# Minibinder variants against a DUF4267 domain-containing protein

The target is a DUF4267 domain-containing protein from Actinomycetes.

Target sequence: MATAPASNRPVSVYLLAGIRLVNGAAGLLAPDLLIRRFDPDRDPPSPAAIYAFRLFGIRTILLGLDLLTHSGERLRDDLRDGILIHGSDTATAATLGMHGHVPPRTAVMTTLISAVNTALSVSATASLANSSEDERT

Starting binder sequence: MSLEELEALEAEIEAKLDEVRQVGRFYNRVLQVTGQHLFANGGNDPGPLNKLAYKLYVKYHKLYVGARVEEFKLTVRLGKVEAEIARLRS

The predicted pose of the binder on its target:
């Protein structure tokens, strides 16, 4: 739930937060769905994999909530961290896909999702930087 | 509590918040690095490097959540202190 009234957050921040909250909730509540993105396997995943994806879900929910509740330099830090996080994920997923280390469907979906998140992080960072520059007098 | 005492408490809580936030960002980076190795194969890689990444991920995830809980508690305390300061100044 958003708690920052009269917020001037760019749409890209809200979109990124939404993506994080949906993916985080899926990891926490339905880790099997996330694991099928990496391994389209009809068998149940191992207990260790389930636990790891639930932990990913918790962290990702918290990172998504940060985008809705932080402001000023804290929000800018969150978005800069997002560029690094999602950018490195994009490069990793694309590399693994091109070398055949993961199924092609997994590689394409993961690369597209992380590339969208990277673009949203960059767009939001640029939008906030422009707003700060405009308020300078 | 007096206004002076509340202002001193506010500064103390803000300093603790800065420390907890820095620690949490460090744990977050450890989780990013170990997670990239761990999740490359859906968390099912049996190799010893991925077993190490799993152990570190779980350990640092617990530390990360602890830092986030402390951050939340301090943020709530800070909000209450700032509201009381504002009330006394009104």
């Amino acid at each position: 739930m958003a708690t920052a009234p009269a917020s001037n957050r760019p749409v890209s921040v809200y979109l990124l937060a939404g993506i994080r909250l949906v993916n985080g909730a899926a990891g926490l509540l339905a880790p099997d769905l996330l694991i099928r993105r990496f391994d389209p396997d009809r068998d149940p995943p191992s207990p260790a994999a389930i636990y790891a994806f639930r932990l990913f879900g918790i962290r990702t929910i918290l990172l998504g909530l940060d985008l809705l509740t932080h402001s000023g330099e804290r929000l800018r830090d969150d978005l800069r961290d997002g560029i690094l996080i999602h950018g490195s994920d994009t490069a990793t997923a694309a590399t693994l896909g091109m070398h055949g280390h993961v199924p092609p469907r997994t590689a394409v979906m993961t690369t597209l999702i992380s590339a969208v998140n990277t673009a949203l992080s960059v767009s939001a960072t640029a939008s906030l930087a422009n707003s700060s520059e405009d308020e300078r007098t | 509590m007096s206004l002076e005492e509340l202002e001193a408490l506010e500064a103390e809580i803000e300093a603790k918040l800065d420390e907890v936030r820095q620690v949490g960002r460090f744990y977050n980076r450890v989780l990013q690095v170990t997670g990239q190795h761990l999740f490359a194969n859906g968390g099912n890689d049996p190799g010893p490097l991925n077993k190490l990444a799993y152990k570190l991920y779980v350990k640092y995830h617990k530390l990360y959540v602890g830092a986030r809980v402390e951050e939340f508690k301090l943020t709530v305390r800070l909000g209450k202190v700032e509201a009381e300061i504002a009330r006394l100044r009104s």

All structures here are computed, so every effect on binding is a prediction rather than a measurement.

## 1. H61Q

H61Q leaves predicted affinity about the same. In binder helix 2, H61 hydrogen-bonds to the backbone of target L55 and packs against L55 and I58. Glutamine keeps the L55 interactions but loses I58, suggesting that this packing is dispensable. The starting design remains the current lead.

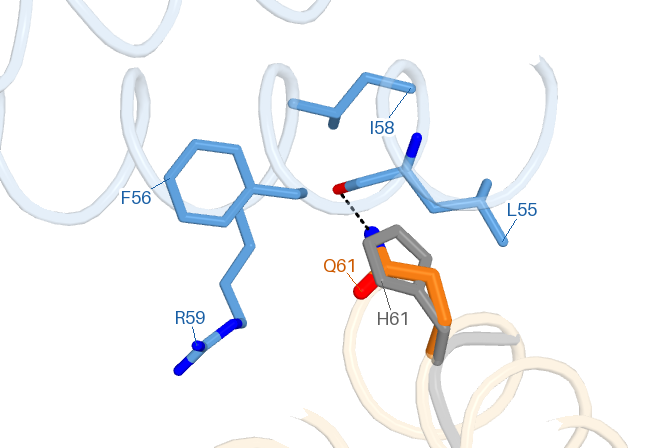
H61Q near target L55, I58 and R59, with the old side chain gray, the new one orange and target residues blue. Only one of the repeated predictions is pictured each time, with dashes for its possible hydrogen bonds; the text counts only contacts that most of the models share.

## 2. Y54F

Y54F makes little difference to predicted binding. This helix 2 ring still rests on target A48 and A52 and now also reaches Y51. The tyrosine hydroxyl appears unnecessary in this setting, though the current lead keeps it.

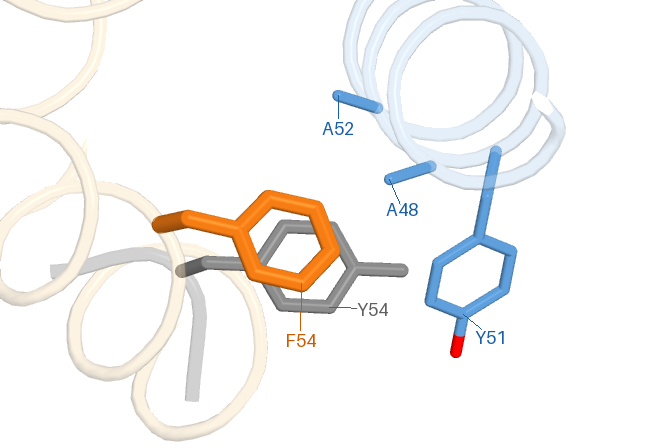
Y54F beside target A48, Y51 and A52.

## 3. R21K/Q36A

Predicted affinity holds steady with R21K/Q36A, both in helix 1. Lysine loses arginine's packing on target R74 while leaving a positive charge near it, and alanine gives up the hydrogen bond to target S88. The individual effects could be small or could offset each other. Neither mutation is kept.

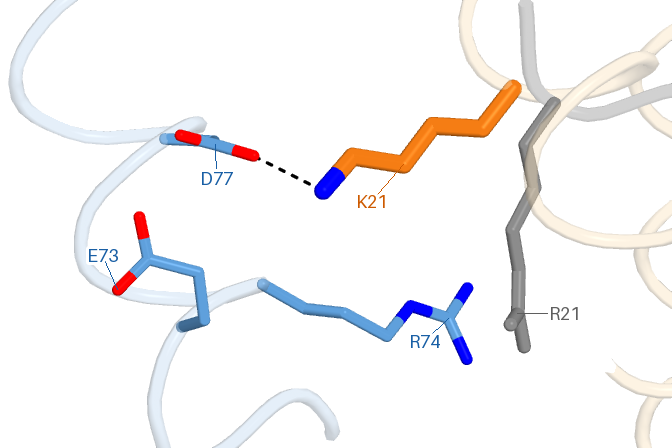
R21K near target E73, R74 and D77.

## 4. N41D/R68P

N41D/R68P is predicted to impair binding severely, and the variant is dropped without a reliable bound pose. In the current lead, binder N41 only grazes target H101, whereas binder R68 packs on target L62 and forms a salt bridge with D66. Proline removes that charge and probably distorts helix 2, although N41D may share the blame.

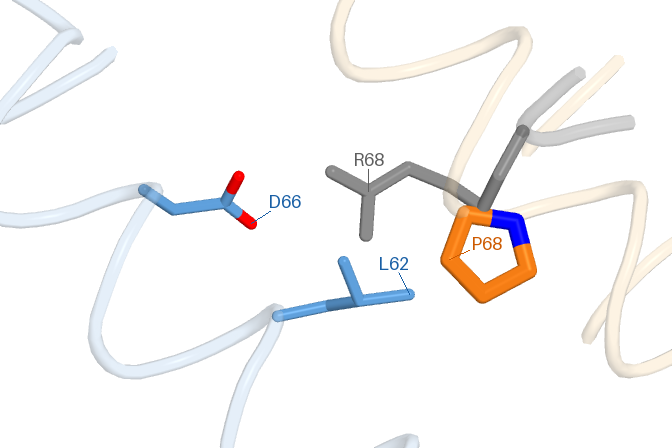
R68P with target L62 and D66.

## 5. H61M

H61M has no clear effect on predicted affinity and is not retained. Methionine cannot donate the hydrogen bond to the target L55 backbone, but it packs on L55, I58 and R59. Elsewhere, binder Q32 gains hydrogen bonds and binder A40 meets target L96. Position 61 seems to accept either polar or nonpolar neutral side chains.

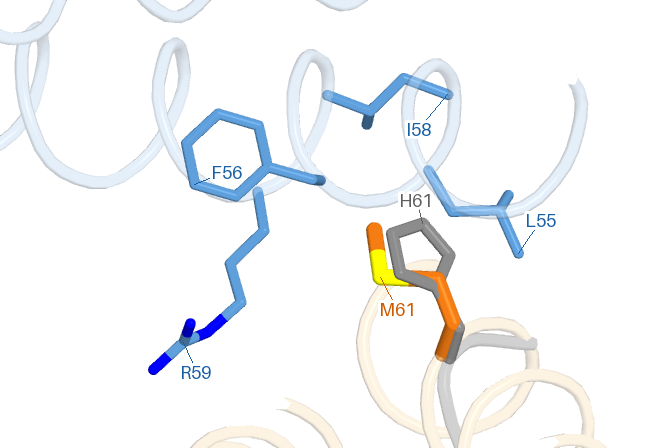
H61M among target L55, F56, I58 and R59.

## 6. G43Y

Predicted affinity rises with G43Y. Glycine in the binder loop scarcely reaches target A49, while tyrosine covers A49, A52 and F53. Burying this hydrophobic patch plausibly explains the gain. Binder Q32 and Y54 also add hydrogen bonds to the target backbone, while binder F39 leaves target A52 and F56. This variant becomes the current lead.

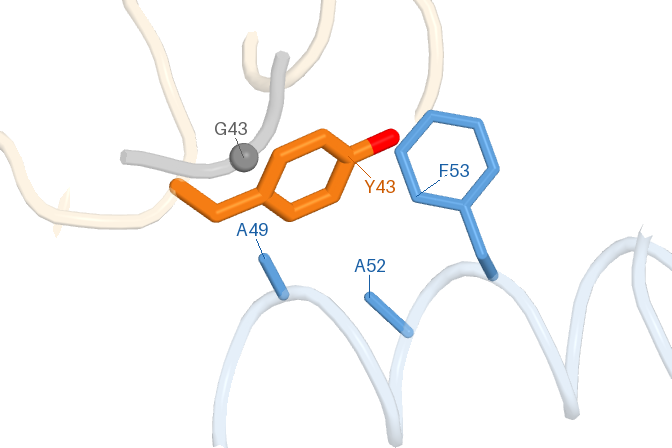
G43Y beside target A49, A52 and F53.

## 7. N44K/Y64Q

Predicted affinity falls sharply with N44K/Y64Q, which is discarded. No dependable pose emerges, so only the former contacts offer clues: binder N44 hydrogen-bonds to target S46, and binder Y64 packs on target R59. Lysine in the loop may repel target R42, and glutamine removes an aromatic surface from helix 2. Either could be responsible.

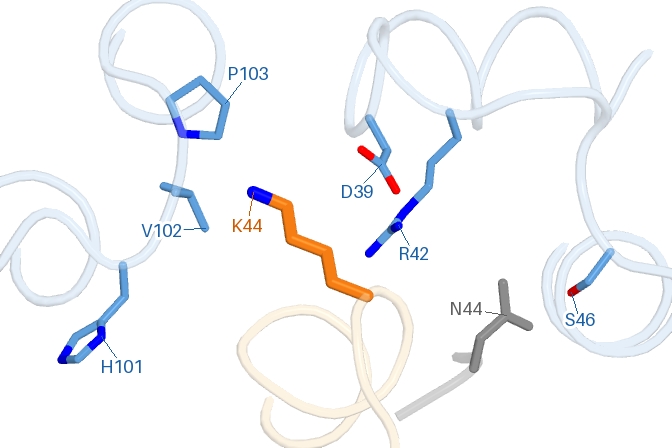
N44K laid onto the earlier design's pose, near target D39, R42 and S46.

## 8. R25N/Y43M

R25N/Y43M is predicted to impair binding, so the current lead stands. In helix 1, asparagine loses arginine's salt bridges to target D77 and D81. In the loop, methionine keeps target A49 and A52 but exchanges F53 for A48. Lost charge pairing and lost aromatic packing are both plausible causes.

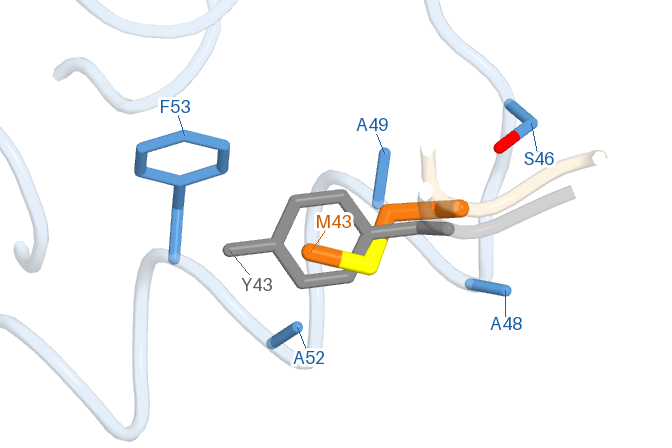
Y43M near target A48, A49, A52 and F53.

## 9. R29M/N44D

With R29M/N44D, predicted affinity increases, and both mutations enter the current lead. Binder R29, paired with target D81 at the start, by now only brushes target L84, whereas methionine packs on D81 and I85. Binder D44 trades a hydrogen bond to target S46 for a salt bridge with R42. Better packing and charge matching may both contribute.

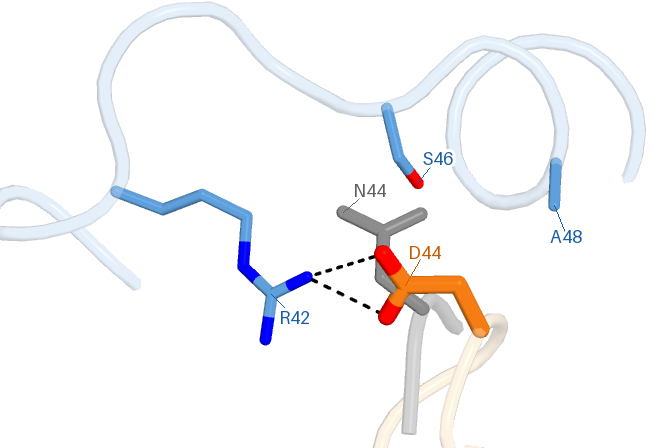
N44D beside target R42, S46 and A48.

## 10. D44Y

Predicted affinity decreases with D44Y. The salt bridge to target R42 disappears, and tyrosine finds no lasting contact in return. Binder Y57 also loses its hydrogen bond to the target A52 backbone. This loop site appears to value negative charge over bulk, and D44 stays.

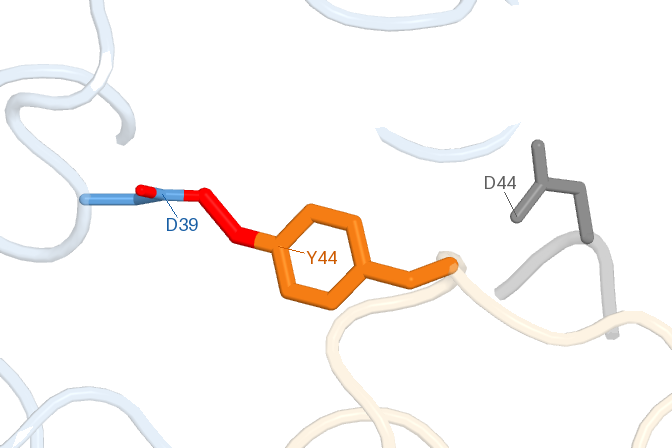
D44Y near target D39, with the old binder laid onto the new pose.

## 11. R25M/H61E

R25M/H61E is predicted to impair binding greatly and is set aside. The binder cannot be placed with confidence. Methionine cannot form the salt bridges from binder R25 to target D77 and D81, while glutamate would bring a charge against hydrophobic target L55 and I58. Both variants lacking R25 fare poorly, but neither isolates its role.

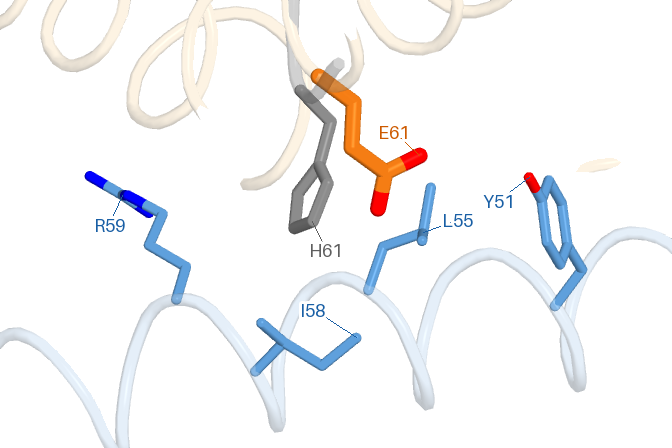
H61E laid onto the earlier design's pose, near target Y51, L55, I58 and R59.

## 12. R21F

R21F is predicted to improve binding and joins the current lead. Arginine at this helix 1 site sits against the like-charged target R74, whereas phenylalanine packs on target H70, R74 and D77. Relief of repulsion and broader packing probably both help, and the earlier lysine offers neither. Binder L17 also gains contact with target R74, while binder E71 loses its salt bridge to that residue and approaches the like-charged target D66.

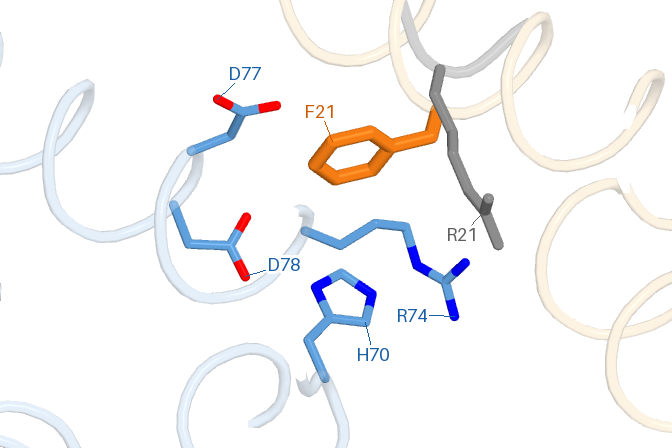
R21F among target H70, R74, D77 and D78.

## 13. N28D

N28D leaves predicted affinity essentially unchanged. The side-chain hydrogen bond from this helix 1 position to target R59 becomes a salt bridge, and the backbone hydrogen bond persists. The cost of stripping water from aspartate may cancel the added attraction. The current lead keeps N28.

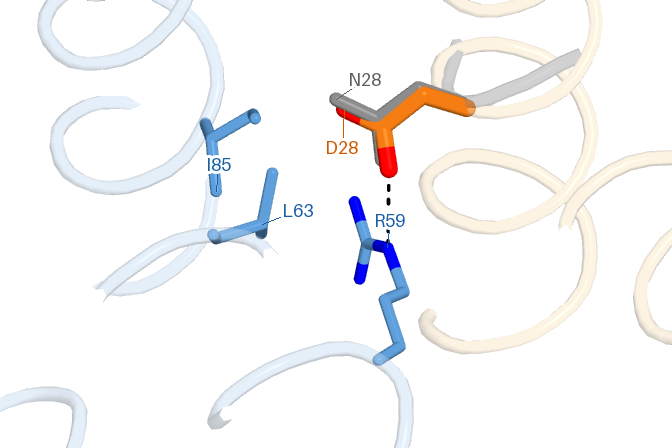
N28D near target R59, L63 and I85.

## 14. F39L

F39L is about neutral for predicted binding and is not adopted. Leucine in helix 1 packs on target F38 and L96 just as phenylalanine does, so a hydrophobic side chain without a ring seems sufficient.

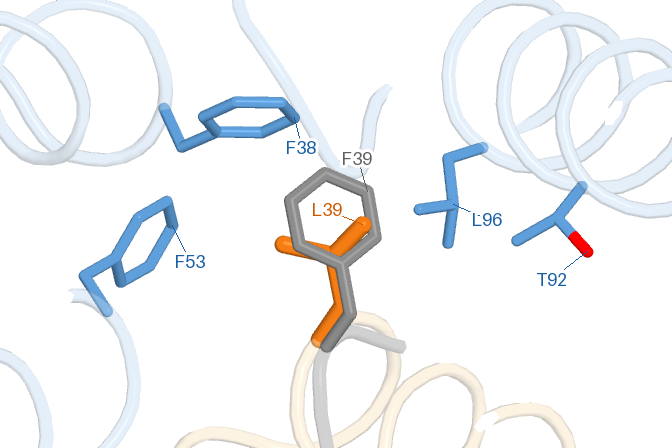
F39L among target F38, F53, T92 and L96.

## 15. Q22K

Predicted affinity barely moves with Q22K. Glutamine in helix 1 only skims target D77, and lysine makes no persistent contact despite its complementary charge. The position appears peripheral, and the binder retains Q22.

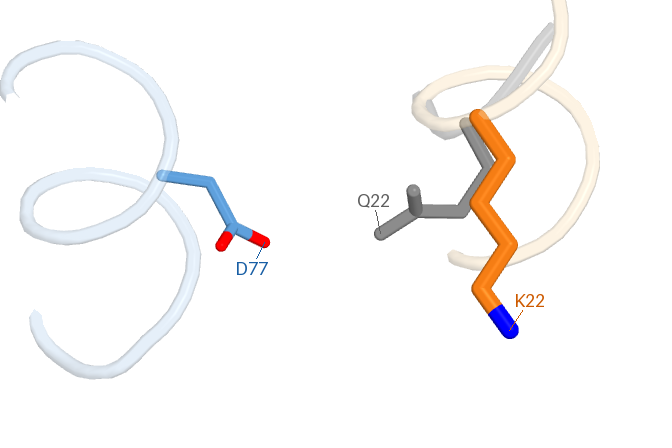
Q22K near target D77.

## 16. D44V

Predicted affinity falls with D44V, which is not kept. Valine loses the salt bridge to target R42 and makes no stable contact. Nearby, binder F39 shifts from target F38 and L96 to F53, and binder Y43 loses target A48. Together with D44Y, this suggests that aspartate helps anchor the loop.

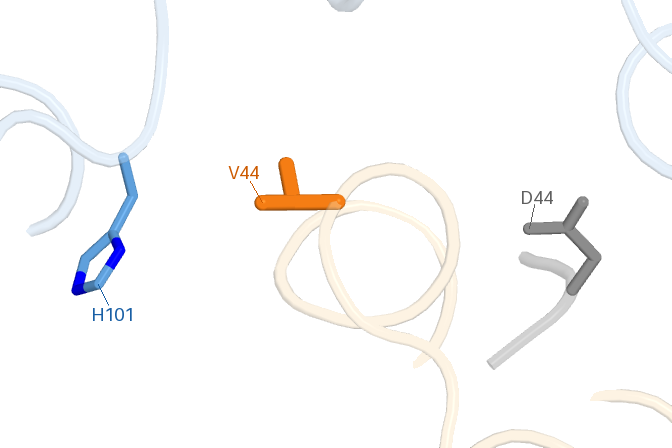
D44V near target H101, with the old binder laid onto the new pose.

## 17. L31W/V58W

With L31W/V58W, predicted affinity decreases steeply, and the current lead is unchanged. Binder W31 keeps contact with target R59, binder W58 keeps target Y51, and both add target L55. However, binder N28 loses its backbone hydrogen bond to target R59, and binder Q36 loses its hydrogen bonds to target S88. One or both bulky rings may push the helices out of their close fit.

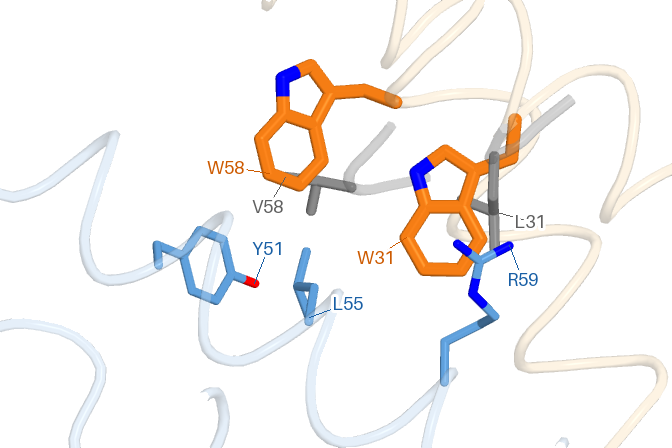
L31W and V58W with target Y51, L55 and R59.

## 18. N28S

N28S gives much the same predicted affinity and is not carried forward. Serine preserves the backbone and side-chain hydrogen bonds to target R59. Asparagine, aspartate and serine all serve, suggesting that a compact hydrogen-bond acceptor is enough here.

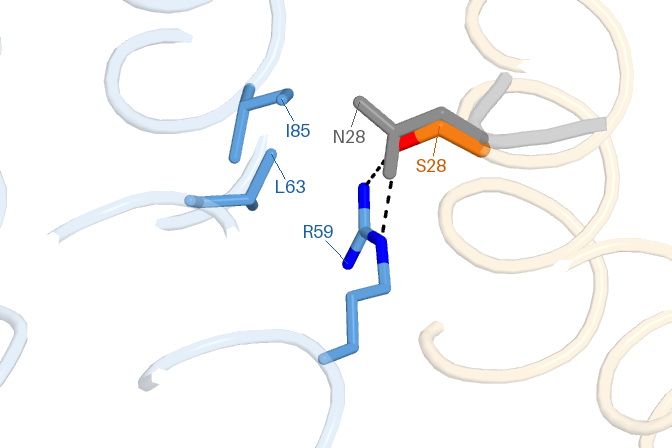
N28S near target R59, L63 and I85.

## 19. R68K

Predicted binding is largely unaffected by R68K. Lysine reproduces the packing on target L62 and the salt bridge with D66, and binder Y64 also reaches target L62. Either long, positive side chain appears suitable, and the current lead keeps R68.

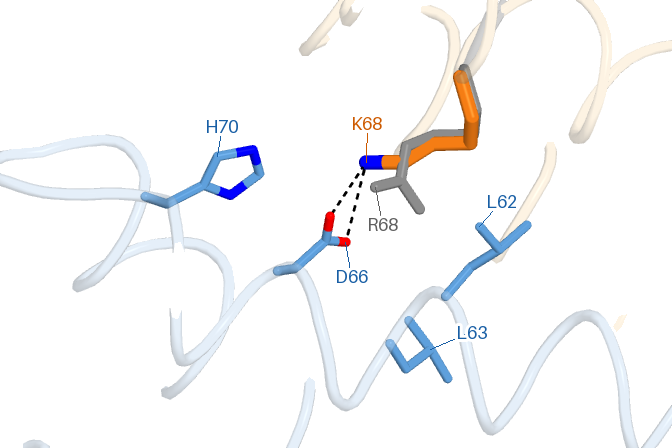
R68K beside target L62, L63, D66 and H70.

## The best design and what the target favors

The best design carries R21F/R29M/G43Y/N44D. Its modeled interface is confident, and its predicted binding is far better than that of the starting binder.

Final binder sequence: MSLEELEALEAEIEAKLDEVFQVGRFYNMVLQVTGQHLFANGYDDPGPLNKLAYKLYVKYHKLYVGARVEEFKLTVRLGKVEAEIARLRS

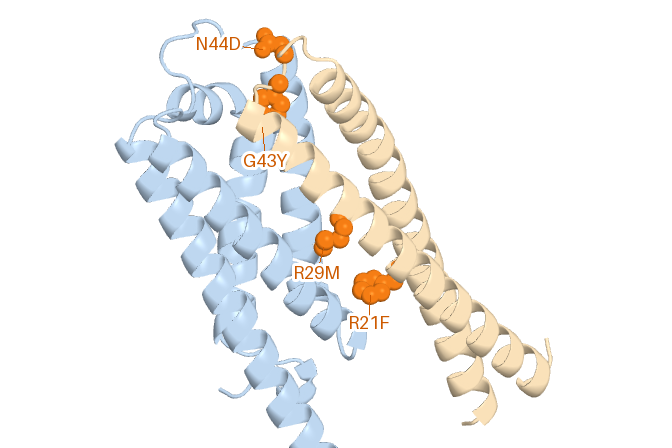
The final complex, with the target pale blue, the binder pale orange and the side chains of R21F/R29M/G43Y/N44D as orange spheres.

Along binder helix 1, the predictions favor an aromatic residue at 21 against target H70 and R74. They also support arginine at 25 facing target D77 and D81, and methionine at 29 against target I85, though that evidence comes from paired mutations. A small polar residue at 28 suits target R59, while binder Q32 and Q36 hydrogen-bond around target S88 and D89. Binder position 39 accepts phenylalanine or leucine.

In the binder loop, the predictions favor tyrosine at 43 over target A49, A52 and F53, and aspartate at 44 opposite target R42. Helix 2 is suited by a ring at 54, a neutral side chain at 61 against target L55, and a long positive one at 68 for target D66.

The predictions argue against a positive charge beside target R74 and against hydrophobic replacements for binder D44. Less directly, the paired variants warn against proline at binder position 68, lysine at 44, glutamate at 61, losing the ring at 64, and crowding 31 and 58 with tryptophans.